User: How can a small helical binder grip a surface where greasy methionines and aromatic rings lie among charged side chains? That is the problem at this site on a viral A-type inclusion protein from a Chitinophagaceae bacterium.

Target: MKKIVLPLLLVIVAFACNNNHDGHKPSDKAPKTLEDSLVKDIDDGHIVGMSKMAKLHKAQQNVKRALDSIAVLPVKTQQAAAEYVAALNKAAEDLNYADFAMEKWMTEYNPDSSLNDKEKRLQYLHSEQMKVDKMKNAILNSLQKADSILQITK

Starting minibinder: SRRRRLREIWRELYKIFEELLQVDEDDEEEAEEILERLKRFVREHPESEKYLDLLELPAREFFEDDPEDLEEILSYIRELRELAKEARRER

The two are predicted to dock like this:
Amino acid sequence: MKKIVLPLLLVIVAFACNNNHDGHKPSDKAPKTLEDSLVKDIDDGHIVGMSKMAKLHKAQQNVKRALDSIAVLPVKTQQAAAEYVAALNKAAEDLNYADFAMEKWMTEYNPDSSLNDKEKRLQYLHSEQMKVDKMKNAILNSLQKADSILQITK
Amino acid sequence: SRRRRLREIWRELYKIFEELLQVDEDDEEEAEEILERLKRFVREHPESEKYLDLLELPAREFFEDDPEDLEEILSYIRELRELAKEARRER
């Protein structure tokens, strides 16, 4: 088992316990309005999706490596693997789309959109919640597909 | 806006952290350089403290079969939290 060995001089100060005893303490980020609920759902979806990006980038590399390995084989062997190659190409497309979707959404999302027009703001936030859900699902589905396809090569 | 700034902080924090997760186990110099960049970012942006616990999820998923590497990364996250607290007190 390999280790990252770094010189570590750590003075560990006892961290304060989060005291949620007896249930009288109000929840810190509890939404109070429909608007607050939508913003929280959008932020939560972004956090979940972003947490998968390291694994997604590794899957992109593994799928590419598998495709490159097949591309150097004899033509008859490549022809015999045609369905597997098609599945790998589709997995790569799905992973690349999910990667792009995360970056595009982060660039385009404006959490301060329409602050002075409640109806337009709620409509915008609802639309963004749907986009975040689709982006998150694209990430999760592309990872599941890649994992399944790459398991074939034991 | 404050929310836009916080979103940019989370994005940048995660990018540097992902480099730390992916660094070659045998390249201690690169690992140390990445960790120093991460510490510097946290000192410059102490509001990043609210996101540091969220890094545990990607670390656990990345190292789910390697508890020794996971524990090392979790110890770095704890160190970053203390740096963020110190930097916030200095402001």
């Amino acid at each position: 088992m390999k280790k990252i060995v770094l010189p570590l001089l750590l003075v560990i100060v006892a961290f304060a316990c989060n005291n949620n005893h007896d249930g009288h303490k109000p929840s810190d980020k509890a939404p109070k309005t429909l608007e607050d609920s939508l913003v929280k759902d959008i932020d939560d979806g972004h956090i979940v999706g972003m947490s998968k990006m390291a694994k997604l980038h590794k899957a992109q590399q593994n799928v590419k490596r598998a495709l490159d390995s097949i591309a150097v084989l004899p033509v008859k062997t490549q022809q015999a693997a045609a369905e597997y190659v098609a599945a790998l190409n589709k997995a790569a497309e799905d992973l690349n789309y999910a990667d792009f979707a995360m970056e595009k959404w982060m660039t385009e999302y404006n959490p301060d959109s329409s602050l002075n027009d409640k109806e337009k703001r709620l409509q915008y936030l609802h639309s963004e919640q749907m986009k975040v859900d689709k982006m998150k699902n694209a990430i999760l589905n592309s990872l599941q597909k890649a994992d399944s396809i790459l398991q074939i090569t034991k | 806006s404050r929310r836009r700034r916080l979103r940019e902080i989370w994005r940048e924090l995660y990018k540097i952290f992902e480099e730390l997760l992916q660094v070659d186990e045998d390249d201690e110099e690169e690992a140390e350089e990445i960790l120093e960049r991460l510490k510097r970012f946290v000192r410059e942006h102490p509001e990043s403290e609210k996101y540091l616990d969220l890094l545990e999820l990607p670390a656990r998923e990345f190292f789910e079969d390697d508890p020794e590497d996971l524990e090392e990364i979790l110890s770095y996250i704890r160190e970053l939290r203390e740096l963020a607290k110190e930097a916030r007190r200095e402001r």

Advisor: It has to cover the nonpolar groups while leaving the charges in reach of water or a partner. All structures and binding effects here, however believable, are computed rather than measured.

The binder's first helix lies against target residues including Met50, Ala54, Met106 and Tyr109. Its third helix meets the target's Ile47, Ser51, Lys52 and Lys58. This design is the initial template, and any mutant that ranks better replaces it.

User: Binder Glu82, in the fourth helix, has no steady contact with the target. What does Glu82Ala do?

Advisor: The mutant ranks worse and cannot be placed reliably on the target. The contacts do not explain why, and Glu82 stays.

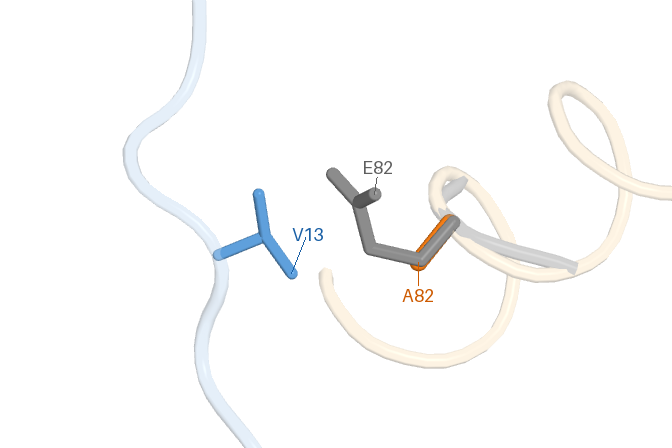
Glu82Ala is overlaid on the template's pose near target Val13, with the old side chain gray, the new one orange and target residues blue. Each close-up shows one of several predicted models, with close polar atoms joined by dashes; some don't hold up in repeat predictions, and the text doesn't count them.

User: Lys85, on the same binder helix, also lacks a regular partner. What about Lys85Tyr?

Advisor: Predicted binding is weaker, with no dependable arrangement of the complex. No lost contact of the lysine accounts for this. The template is unchanged.

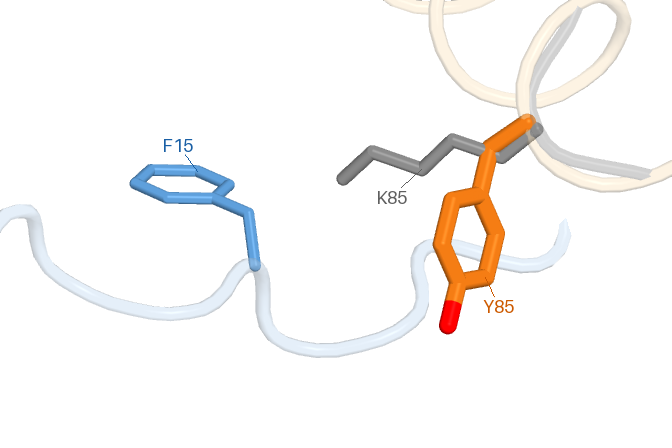
Lys85Tyr is laid onto the template's pose, with target Phe15.

User: Trp10, in the binder's first helix, rests against target Met50. How does Trp10Lys fare?

Advisor: It ranks better and becomes the template. Lys10 hydrogen-bonds to target His46, and the binder shifts. Binder Arg3 gains a salt bridge to target Asp112 and a hydrogen bond to the backbone of Pro111, while binder Tyr14 loses its contacts with target Ser51 and Met53. A flexible, polar side chain may suit this spot better than a bulky ring.

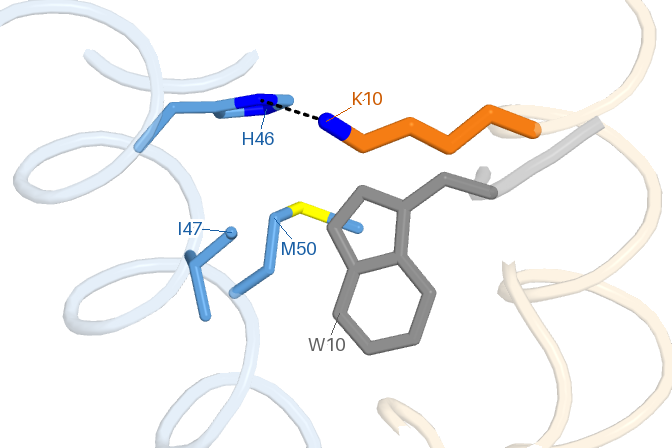
Trp10Lys is shown with target His46, Ile47 and Met50.

User: Ser1, in the binder's opening loop, hydrogen-bonds to target Asp112. What happens with Ser1His?

Advisor: The predicted effect is neutral, so Ser1 remains. Histidine finds no lasting partner, and binder Glu61 stops pressing against target Lys52. The serine's hydrogen bond appears dispensable.

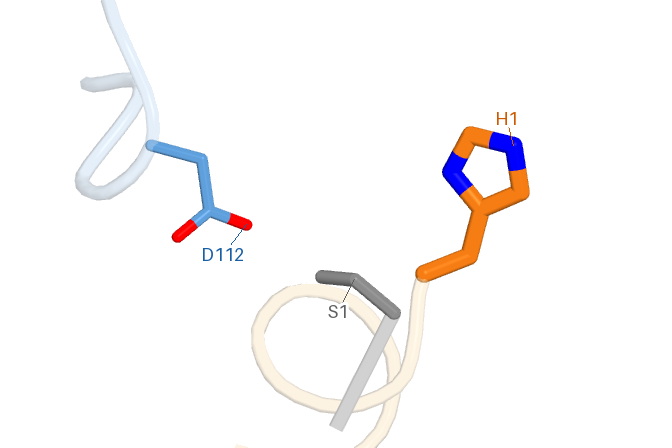
Ser1His is shown with target Asp112.

User: And Glu72Phe, at a fourth-helix position with no consistent target contact?

Advisor: That ranks worse and is dropped. The binder moves, but the phenylalanine finds nothing to hold, so the contacts offer no clear cause.

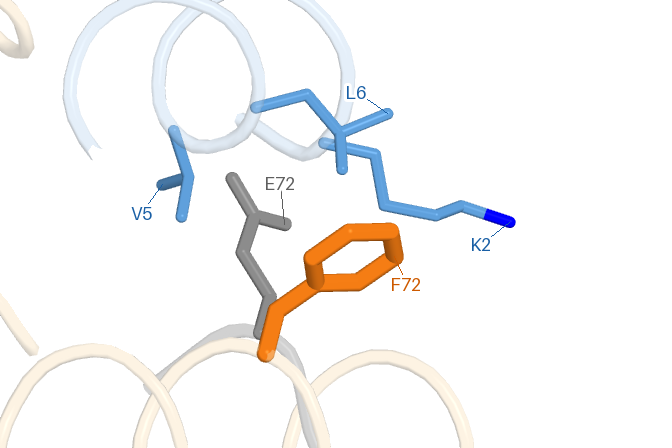
Glu72Phe appears with target Lys2, Val5 and Leu6, the old binder laid onto the new pose.

User: Binder Leu21, in the first helix, only grazes target Ala54. What does Leu21Val give?

Advisor: Much weaker predicted binding, and no reliable placement. Valine is shorter and branches next to the backbone, which helices tolerate less well, so it may disturb the helix or its packing. Leu21 is kept.

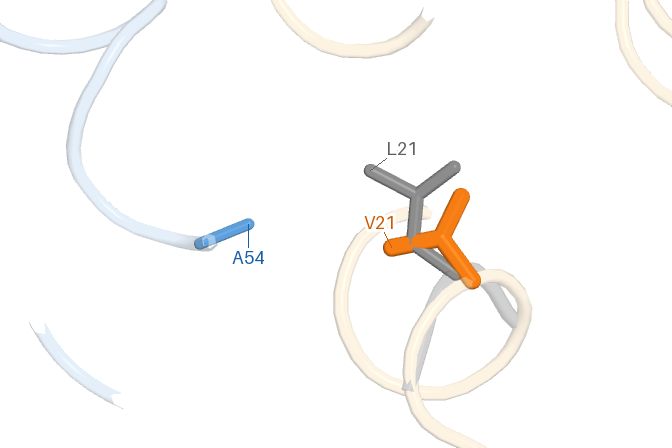
Leu21Val is overlaid on the template's pose beside target Ala54.

User: Binder Ser1 bonds to target Asp112, and Pro58, in the third helix, sits against target Ser51. What about Ser1Ala + Pro58Ala?

Advisor: The predicted effect is strongly negative, and neither mutation is retained. No convincing complex emerges. The tolerance of histidine at position 1 casts suspicion on losing the proline, but this pair cannot separate the two.

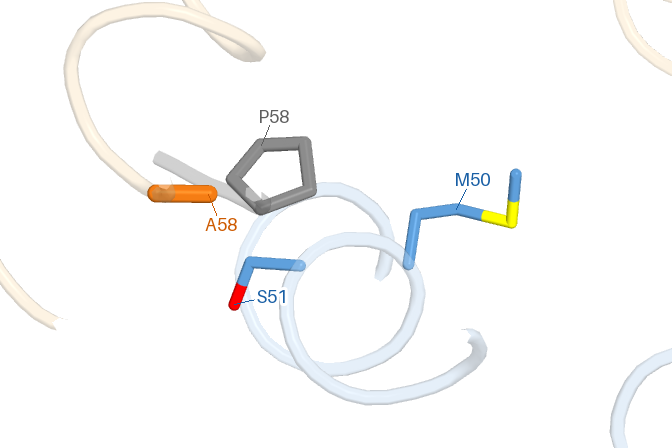
Pro58Ala is laid onto the template's pose, with target Met50 and Ser51.

User: Glu68, in the binder's fourth helix, has no stable target partner. How does Glu68Val compare?

Advisor: It ranks worse, leaving the template as it is. Valine makes no steady contact either, but the binder shifts and its Arg3 loses the hydrogen bond to the backbone of target Pro111. The effect is presumably indirect.

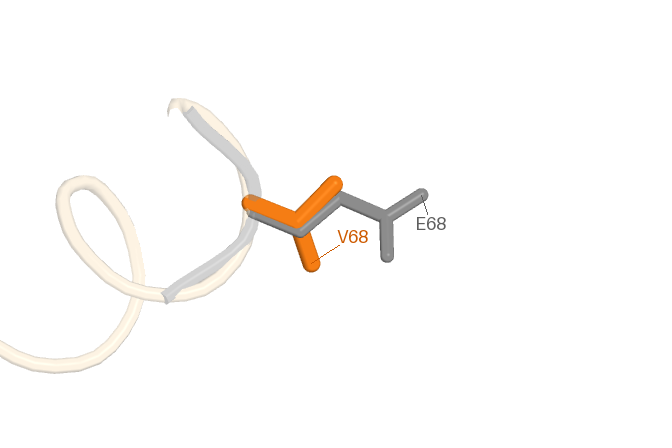
Glu68Val is shown with the old binder laid onto the new pose and no target residue near enough to draw.

User: Binder Gln22, in the first helix, hydrogen-bonds to target Gln61 and the backbone of Ala54. What does Gln22Tyr do?

Advisor: Predicted binding is far weaker, so Gln22 stays. The mutant has no trustworthy pose to inspect, though a large, rigid ring may fit poorly here.

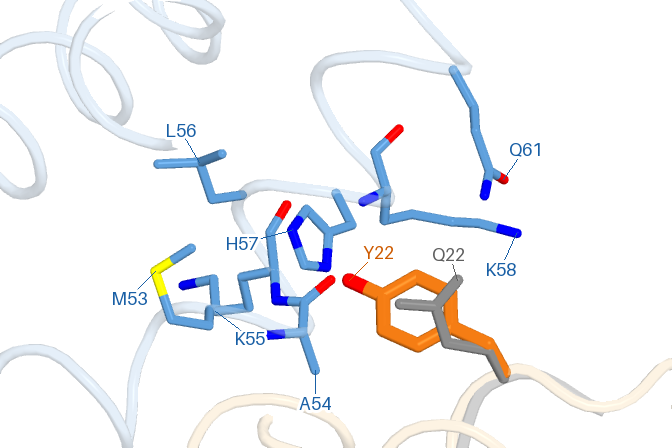
Gln22Tyr is overlaid on the template's pose, with target residues including Ala54, His57, Lys58 and Gln61.

User: Binder Lys10 hydrogen-bonds to target His46. What follows from Lys10Ile?

Advisor: The mutant ranks far worse and has no well-defined position on the target. Isoleucine's side chain cannot make that bond. Since lysine also outranks tryptophan, this position seems to favor a long side chain with a charged tip, and Lys10 is kept.

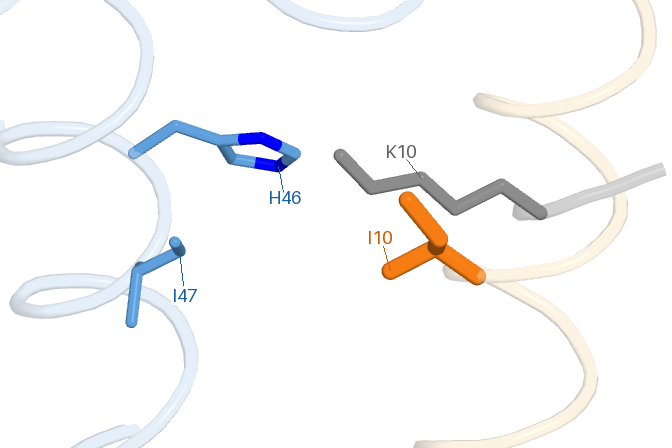
Lys10Ile is shown with target His46 and Ile47.

User: Next door, binder Arg11 forms a salt bridge with target Glu103. What about Arg11Val?

Advisor: Predicted binding is stronger, making this the template. Val11 nestles against target Met106, and binder Lys15 takes over the bridge to Glu103. Binder Lys10 gains a bridge to target Asp43 and binder Glu18 meets target Met53, although Arg3 loses its bond to the target's Pro111 backbone. The gain may come from this rearrangement of charge pairs as much as from valine itself.

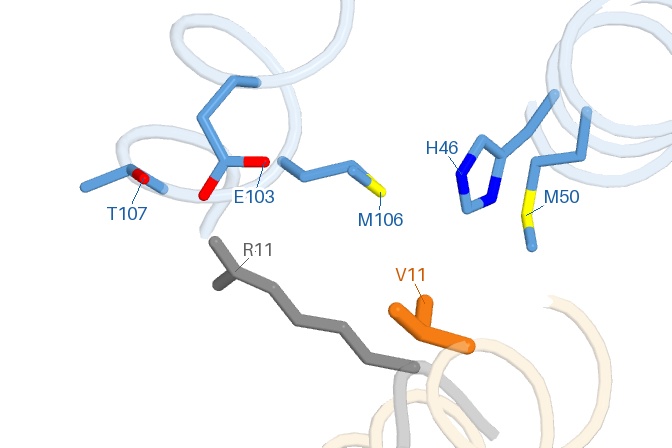
Arg11Val is shown with target residues including Met50, Glu103 and Met106.

User: In this template, binder Gln22 lies against target Ala54 and still bonds to its backbone and to Gln61. How does Gln22Leu fare?

Advisor: It ranks far better and is carried forward. Leucine gives up those hydrogen bonds and fits against target Ala54 and Lys58, while binder Glu61 gains a salt bridge to target Lys55. Alanine's methyl group and lysine's hydrocarbon stem probably offer a nonpolar patch that suits leucine better than an amide.

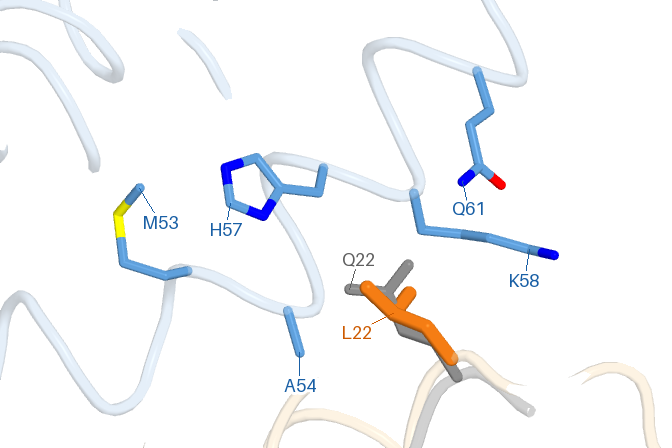
Gln22Leu is shown with target Met53, Ala54, His57, Lys58 and Gln61.

User: With binder Leu22 against target Ala54 and Lys58, what does Leu22Phe do?

Advisor: The predicted effect is large and negative, so leucine stays. The ring touches both residues plus target His57 and Gln61, but the binder shifts. Its Lys10 regains the bond to target His46 while leaving Met50, its Lys15 loses target Glu103, and its Glu18 loses target Met53. Together with the tyrosine result, this suggests that an aromatic ring is too bulky to fit without displacing the helix.

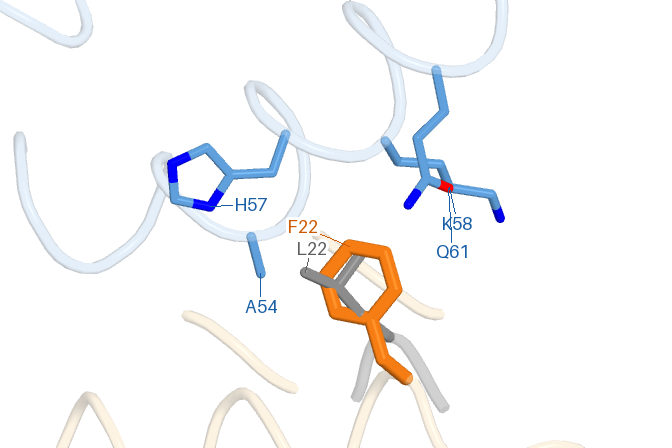
Leu22Phe is shown with target Ala54, His57, Lys58 and Gln61.

User: In the first helix, binder Arg7 touches target Tyr109 and bonds to the backbone of Met106. Binder Glu18 contacts target Met53, Ala54 and His57, hydrogen-bonding to the histidine. What about Arg7Phe + Glu18Asp?

Advisor: The predicted effect is positive, and both mutations enter the template. Phe7 settles among target His46, Trp105, Met106 and Tyr109, while the shorter Asp18 keeps only Ala54. Binder Lys10 bonds to target His46 again, and binder Leu22 reaches target His57. Filling an aromatic-rich pocket is a plausible benefit, but neither mutation is tested alone, so the credit belongs to the pair.

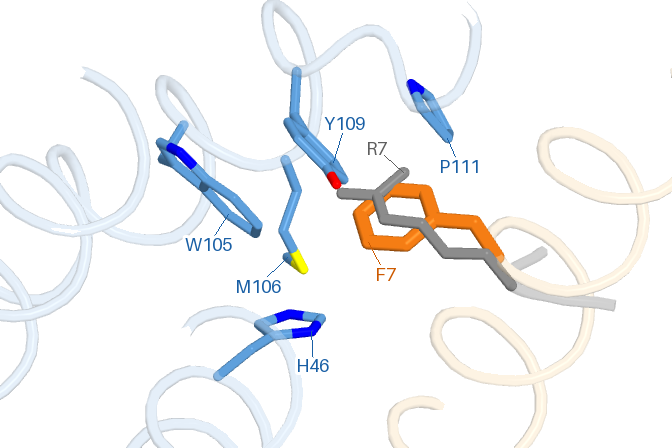
Arg7Phe is shown with target His46, Trp105, Met106, Tyr109 and Pro111.

User: Binder Glu61, in the third helix, lies along target Lys52 and forms a salt bridge with it. What does Glu61Tyr change?

Advisor: Predicted binding is about the same, and Glu61 remains. Tyrosine leans on target Lys52 and Lys55, perhaps making up in surface contact what it loses in charge pairing.

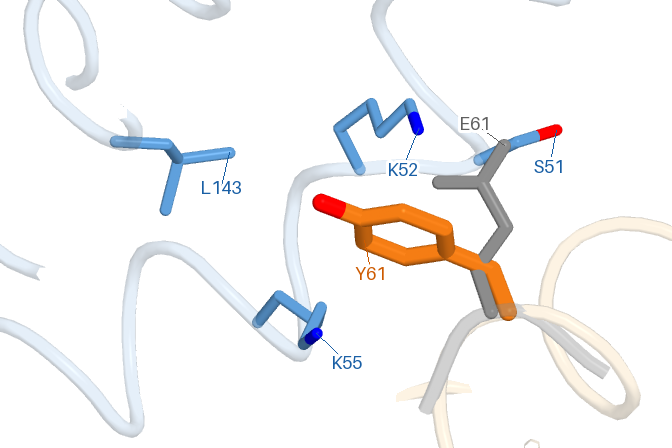
Glu61Tyr is shown with target Ser51, Lys52, Lys55 and Leu143.

User: Binder Val11 touches target Met106. What happens on reversing it with Val11Arg?

Advisor: The mutant ranks about level with the template, which keeps valine. In a shifted pose, arginine contacts target Met106, bridges to Glu103 and hydrogen-bonds to Thr107. Valine's earlier advantage therefore seems to depend on the surrounding sequence, which now differs at binder positions 7, 18 and 22.

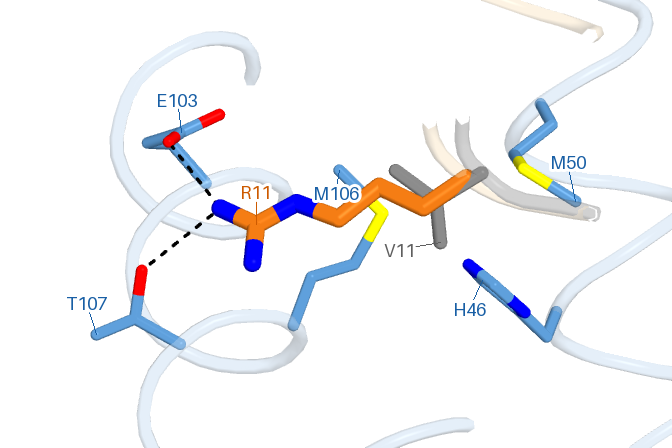
Val11Arg is shown with target residues including Glu103, Met106 and Thr107.

User: Binder Tyr14, in the first helix, rests on target Met50. And Tyr14Met?

Advisor: There is no clear change in predicted binding, so Tyr14 stays. Methionine covers target Ile47 and Met50, while binder Lys10 trades target His46 and Met50 for Ile47. Either side chain seems able to cover this nonpolar patch.

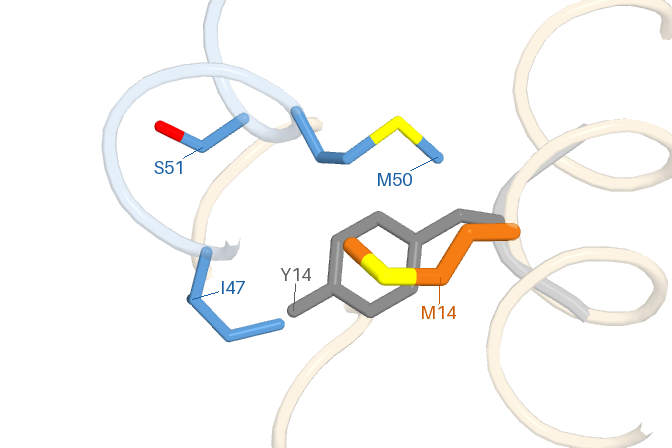
Tyr14Met is shown with target Ile47, Met50 and Ser51.

User: Binder Leu54, in the third helix, meets target Ile47. How does Leu54Tyr compare?

Advisor: The predicted effect is neutral, and leucine is retained. Tyrosine touches the same isoleucine, which suggests room for a larger side chain but little reward.

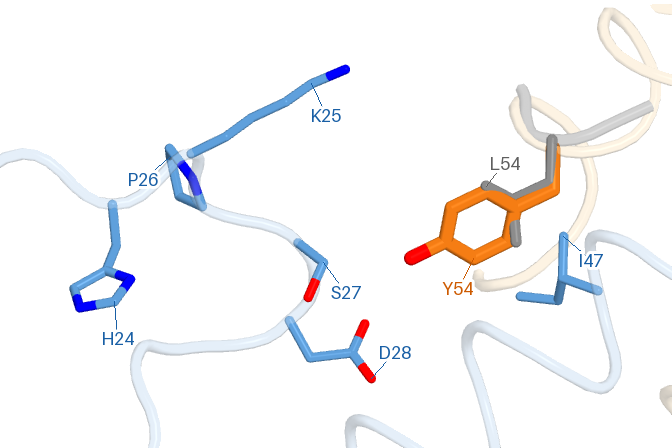
Leu54Tyr is shown with target Ile47 and the stretch from His24 to Asp28.

User: Which design comes out best overall?

Advisor: The one carrying Arg7Phe + Trp10Lys + Arg11Val + Glu18Asp + Gln22Leu. It ranks far better than the start, and its interface is predicted with confidence.

Final sequence: SRRRRLFEIKVELYKIFDELLLVDEDDEEEAEEILERLKRFVREHPESEKYLDLLELPAREFFEDDPEDLEEILSYIRELRELAKEARRER

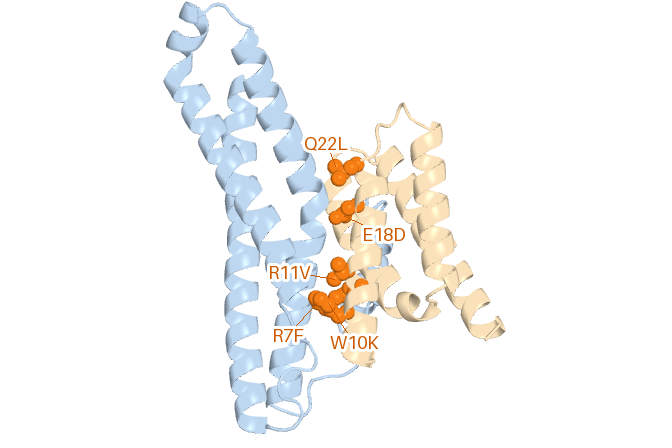
The final complex is shown with the target pale blue, the binder pale orange and side chains that differ from the start as orange spheres.

User: So what does this target want from a binder?

Advisor: The predictions favor a first helix that combines fitted nonpolar contacts with well-placed charges. The clearest preferences are leucine at binder position 22, against target Ala54, His57 and Lys58, and lysine at position 10, reaching target Asp43 and His46. Binder Phe7, in the pocket around target Trp105 and Tyr109, is favored in combination with Asp18. Binder Arg3 and Lys15 pair with target Asp112 and Glu103, respectively, while the third helix adds contacts along the target from Ile47 to Lys58.

There is latitude at several binder positions: valine or arginine at 11 in the final context, tyrosine or methionine at 14, leucine or tyrosine at 54, and glutamate or tyrosine at 61.

The predictions disfavor aromatic rings at 22, tryptophan or isoleucine at 10, valine at 21, and Ser1Ala + Pro58Ala. They also favor keeping the fourth helix's charged residues at 68, 72, 82 and 85, where each uncharged replacement ranks worse even though the original makes no steady target contact.